User: How does a small helical protein grip a surface crowded with arginines, whose side chains combine a positive tip with a greasy stem? The target is the RNA polymerase sigma factor RpoE from Myxococcota.

Target sequence: MKQAARELLLPRSLTDADLVAAIGTGDLSGLGVLFDRHGSDVRRLLLRLGAGQVDVDDLVQQTFLDLLRSAHRFRQGAPVRPWLFGLAAMVRRRHRRALRRMIDHLRVWALEQDDSHAPPPSEAVERSAFARRAQRALEGLSAKKREAFVLVVLEGLSGEEAAAALDIPVMTVWTRLHYARAELRDALASENA

Starting binder, a 63-residue minibinder: LEEQLKEVERLSDVADEAEDKYVYSDPGASDEEYARLKKELDEADDAYDEADRKYVELLRAAQ

Model: It can pair acids with the tips, hydrogen-bond to them or rest against the stems. This binder presents two helices and their connecting loop. All structures and binding outcomes here are computed, not measured.

User: The first round is p.Tyr24Trp. The binder's Tyr24, ending helix 1, hydrogen-bonds to target Asp66 and lies against it and Arg69. Would you expect the swap to loosen the hold?

Model: Yes, the predicted hold loosens. No reliable binding pose emerges. Tryptophan is bulkier and lacks the hydroxyl, and either difference could matter.

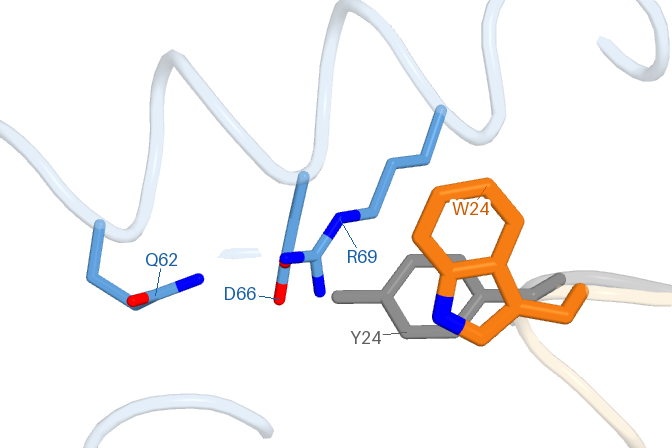
Close-up of p.Tyr24Trp, with the old side chain gray, the new one orange and target Gln62, Asp66 and Arg69 blue. Throughout, dashed lines are the polar contacts of just the one model drawn; a bond that most other predictions lack is treated as absent in the text.

User: Glu19, in helix 1, touches target Met90 and forms a salt bridge with Arg97. Characterise the outcome of p.Glu19Leu.

Model: Impaired binding is predicted, with the pose uncertain. Leucine might suit methionine, but it offers Arg97 no polar partner.

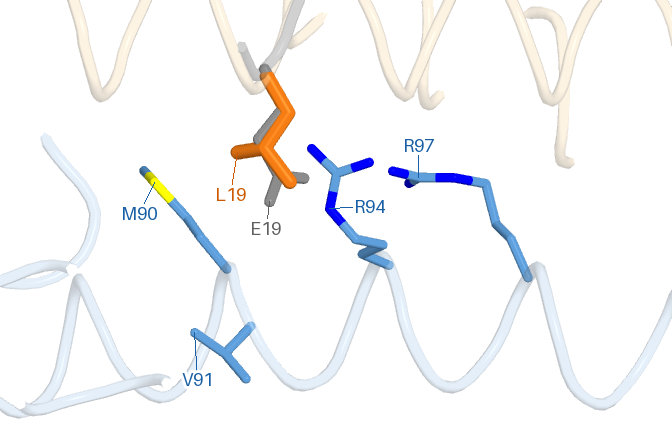
p.Glu19Leu beside target Met90, Val91, Arg94 and Arg97.

User: Loop residue Ser25 makes a backbone hydrogen bond with target His72, and Tyr34 in helix 2 leans on target Arg73. Does p.Ser25Ala/p.Tyr34Glu gain affinity?

Model: No, predicted affinity falls sharply. Without a dependable pose, and with both residues changed together, neither can be singled out.

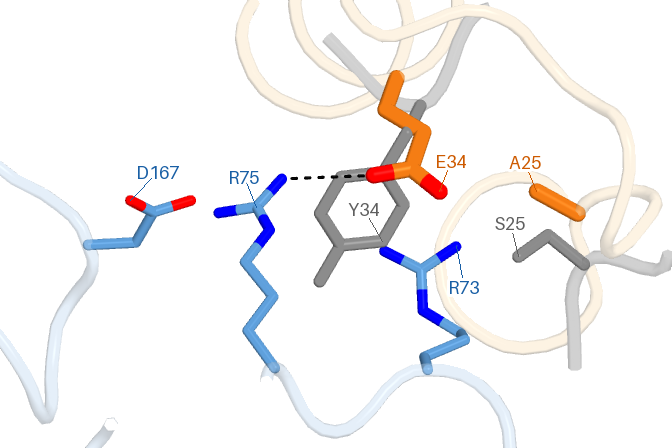
p.Ser25Ala/p.Tyr34Glu with target Arg73, Arg75 and Asp167.

User: Tyr22, in helix 1, rests on target Met90 and hydrogen-bonds to Asp167. Would p.Tyr22Lys outcompete the running best?

Model: No, it is predicted to lose, and its placement is unresolved. Lysine could pair with Asp167, but it probably replaces the ring poorly and brings positive charge to an already positive surface.

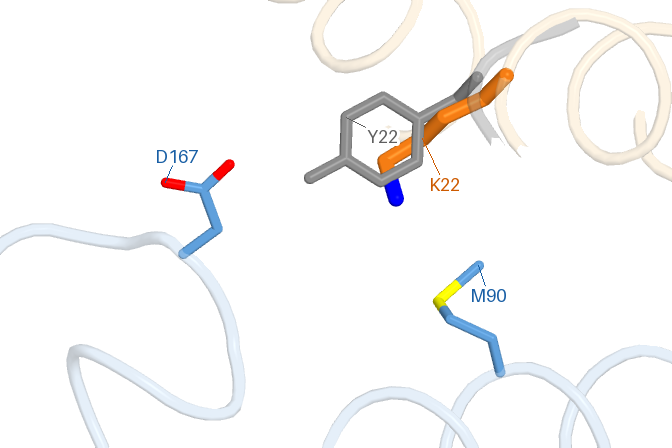
p.Tyr22Lys with target Met90 and Asp167.

User: Asp13, in helix 1, forms a salt bridge with target Arg101. What would p.Asp13Gln do to binding strength, if anything?

Model: Probably nothing, by the prediction. Gln13 makes no lasting contact, but the binder's Ser12 and Asp16 pick up Arg101 through a hydrogen bond and a salt bridge respectively, apparently compensating. The starting design remains the running best.

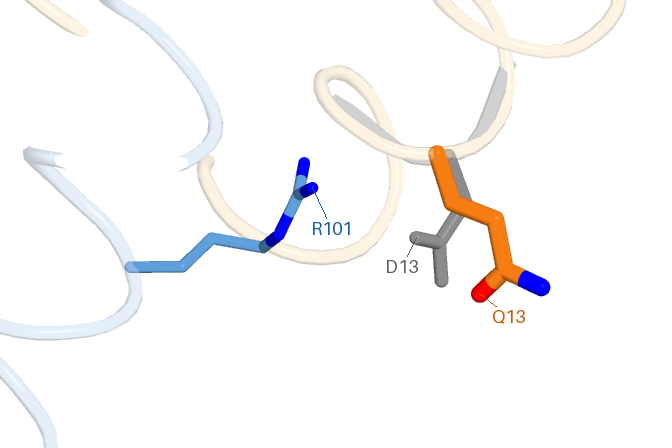
p.Asp13Gln near target Arg101.

User: Ser12 in helix 1 just grazes target Arg97 and Arg101, while Asp46 in helix 2 pairs with target Lys144. Would p.Ser12Glu/p.Asp46Glu loosen the hold?

Model: Yes, the modelled hold loosens greatly. No trustworthy pose is found, and this round cannot separate the two swaps.

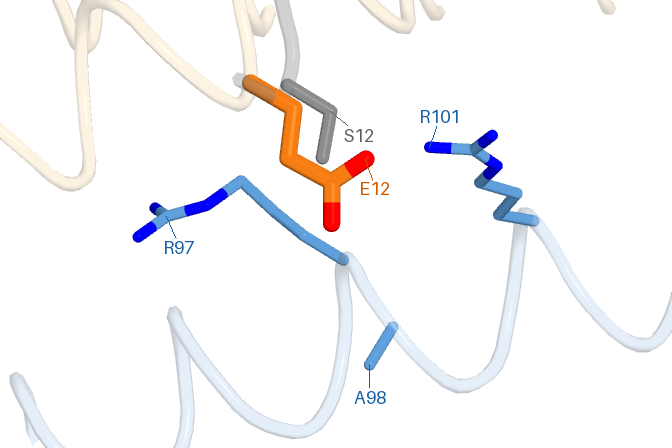
The p.Ser12Glu swap with target Arg97, Ala98 and Arg101.

User: Ala15, in helix 1, sits against target Arg97. How would you characterise p.Ala15Gln?

Model: Binding is predicted to be severely impaired. The pose is uncertain, but a longer side chain may crowd the arginine.

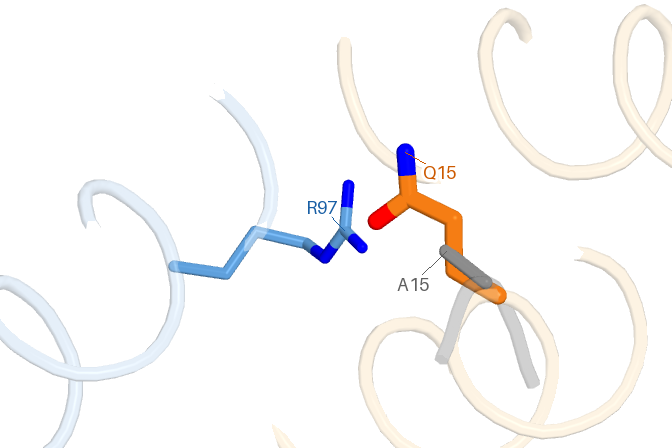
p.Ala15Gln near target Arg97, with the variant laid onto the earlier design's pose.

User: Glu9, in helix 1, lies along target Arg101 and hydrogen-bonds to His105. Is p.Glu9Asp a gain-of-affinity swap?

Model: Yes, predicted affinity improves greatly, making this the running best. Asp9 keeps those contacts and adds a salt bridge and a backbone hydrogen bond with Arg101, while the binder's Leu5 now touches His105. The shorter side chain seems to position the same charge better.

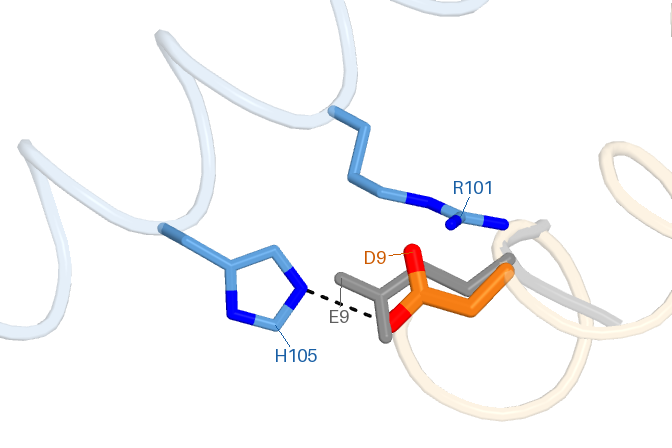
p.Glu9Asp with target Arg101 and His105.

User: Asp42, in helix 2, only brushes target Lys144, Asp167 and Ile168. Would p.Asp42Glu outcompete the running best?

Model: No, it is expected to lose. Glu42 finds no stable partner, and the binder's Leu5 and Asp45 lose close contact with target His105 and Arg93 respectively. The binder may shift, though the contacts don't show why.

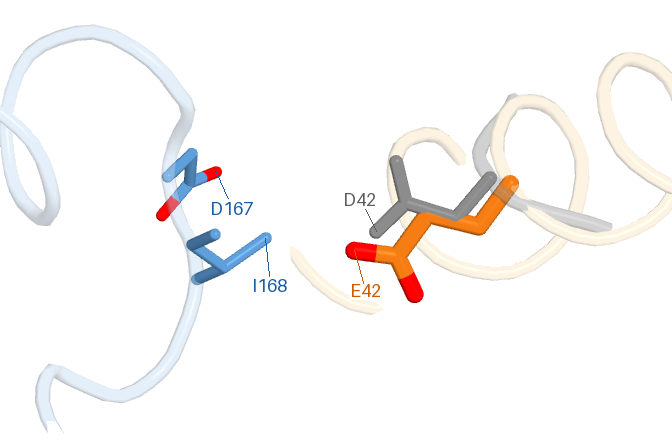
p.Asp42Glu with target Asp167 and Ile168.

User: Ser12 still skims target Arg97 and Arg101. What would p.Ser12Glu alone do to the running best?

Model: Probably weaken it greatly; the prediction gives no settled pose. This swap is therefore damaging without p.Asp46Glu. Despite the neighbouring positive charges, there may be too little room for glutamate.

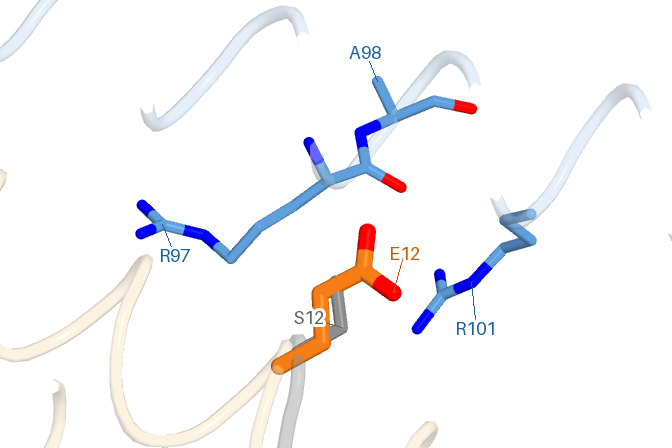
p.Ser12Glu with target Arg97, Ala98 and Arg101.

User: Back to Ala15, against target Arg97: would p.Ala15Ser loosen the hold?

Model: Yes, the predicted hold is far looser. Ser15 still touches Arg97, and the binder's Tyr22 gains a hydrogen bond to target Arg73, so the contacts don't explain it. Taken with the glutamine result, this suggests a preference for a small, nonpolar, helix-favoring residue.

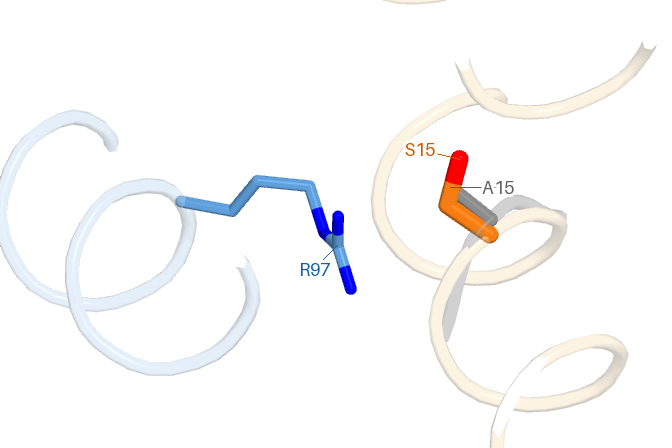
p.Ala15Ser against target Arg97.

User: Loop residue Ala29 has no regular partner, and Tyr34 leans on target Arg73. Characterise p.Ala29Val/p.Tyr34His.

Model: Improved binding is predicted, and both swaps join the running best. Val29 makes a backbone hydrogen bond with Arg73, His34 both touches and hydrogen-bonds to it, and the binder's Asp31 adds a salt bridge. Surrounding that arginine probably helps, though neither swap can be credited separately.

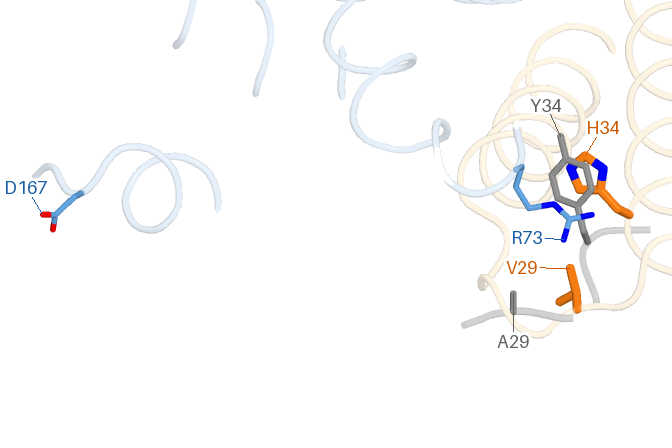
p.Ala29Val/p.Tyr34His with target Arg73 and Asp167.

User: Tyr24 now lies against target Asp66 and Arg69 and hydrogen-bonds to both. Does p.Tyr24Glu gain affinity?

Model: No, it reduces predicted affinity. Glu24 forms a salt bridge with Arg69 but loses Asp66, which it would tend to repel. Given the tryptophan result too, tyrosine's ring and hydroxyl together seem to suit this mixed-charge patch.

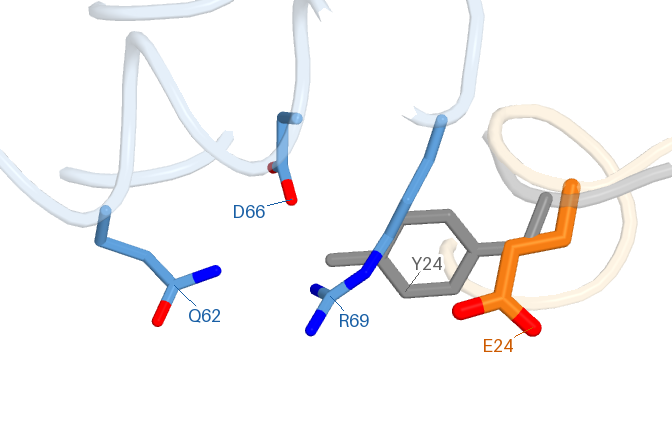
p.Tyr24Glu with target Gln62, Asp66 and Arg69.

User: Glu19 now touches target Met90 and Arg94, pairs with Arg97 and sits near the like-charged Asp66. Would p.Glu19Gln outcompete the running best?

Model: Yes, it is predicted to, and it becomes the running best. Gln19 stays against Met90 and hydrogen-bonds to its backbone and to Arg97; the binder's Asp31 also gains a salt bridge with target Arg75. The amide probably relieves repulsion from Asp66 while offering hydrogen bonds that leucine cannot.

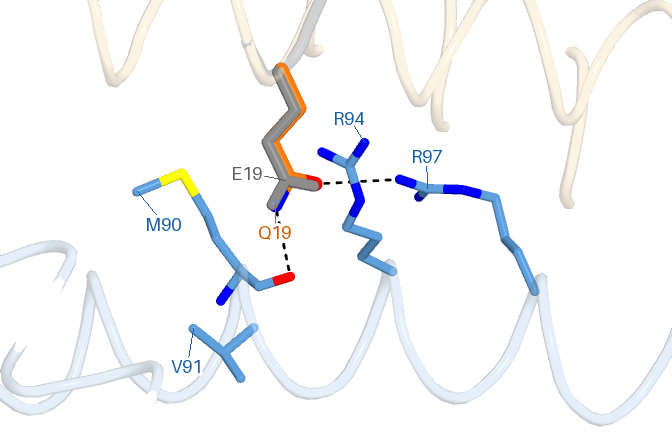
p.Glu19Gln with target Met90, Val91, Arg94 and Arg97, the old binder laid onto the new pose.

User: Tyr48, in helix 2, rests against target Arg97. What would you expect p.Tyr48Glu to do to binding?

Model: Probably weaken it, according to the prediction. Glu48 still touches Arg97 and pairs with target Arg100, and the binder's Asp42 pairs with Arg93. However, the binder's Asp16, Tyr22 and Val23 lose close contact with target Arg94, Met90 and Asp66 respectively, suggesting that helix 1 sits less snugly.

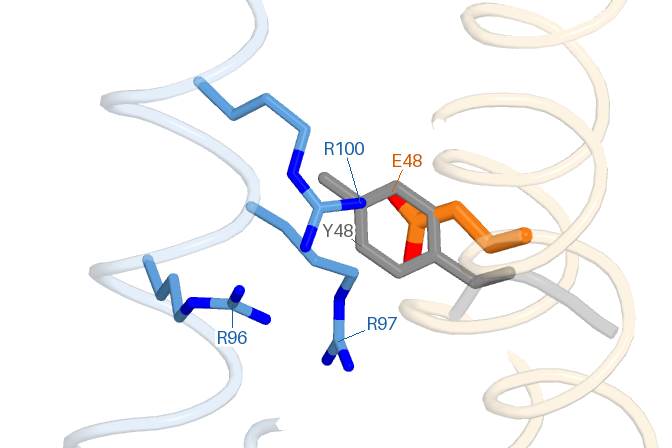
p.Tyr48Glu with target Arg96, Arg97 and Arg100.

User: And would p.Tyr48Asp, replacing that same ring against Arg97, loosen the hold?

Model: Yes, the computed hold loosens. Asp48 pairs with target Arg100 but leaves Arg97. The binder's Asp42 and Asp49 gain salt bridges with target Arg93 and Arg96 respectively, while its Asp45 fits less closely against Arg93. With either acid, extra ion pairs apparently fail to replace the ring's broad contact.

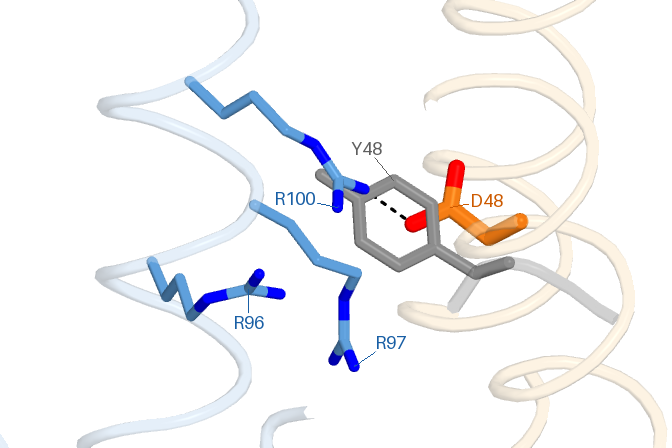
p.Tyr48Asp with target Arg96, Arg97 and Arg100.

User: Which design is best overall?

Model: The one carrying p.Glu9Asp/p.Glu19Gln/p.Ala29Val/p.Tyr34His. It is predicted to bind far better than the start, with a confidently modelled interface.

Final sequence: LEEQLKEVDRLSDVADEAQDKYVYSDPGVSDEEHARLKKELDEADDAYDEADRKYVELLRAAQ

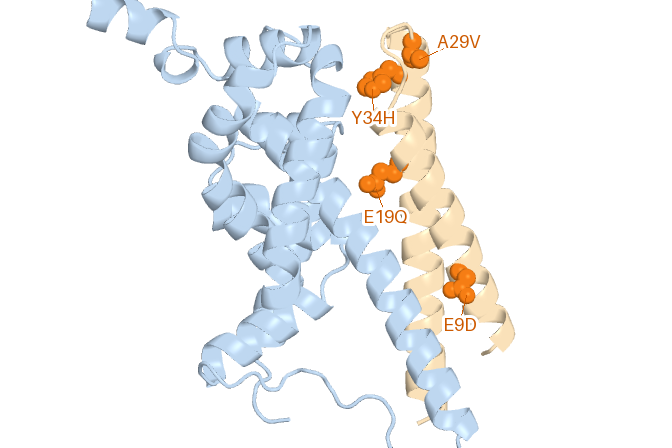
The whole final complex, with the target pale blue, the binder pale orange and side chains that differ from the start as orange spheres.

User: So what does this target want from a binder?

Model: The predictions favor precisely placed acids, above all the binder's short Asp9 at target Arg101 and His105. Binder Asp16, Asp20, Asp45, Asp49 and Asp52 line the arginines from Arg93 to Arg100, though none is tested by a swap, while Asp13's charge appears dispensable.

Elsewhere on the binder, they favor neutral, hydrogen-bonding Gln19 by target Met90, small residues at 12 and 15, and tyrosines at 22, 24 and 48, facing target Met90, Asp66 and Arg97 respectively. Val29 and His34, as a pair, join Asp31 around target Arg73.

They disfavor lengthening Ser12 or Asp42 to glutamate, making position 15 polar, putting leucine at 19 or tryptophan at 24, and trading those three tyrosines for charges. Even on this arginine-rich surface, an extra salt bridge does not guarantee better predicted binding.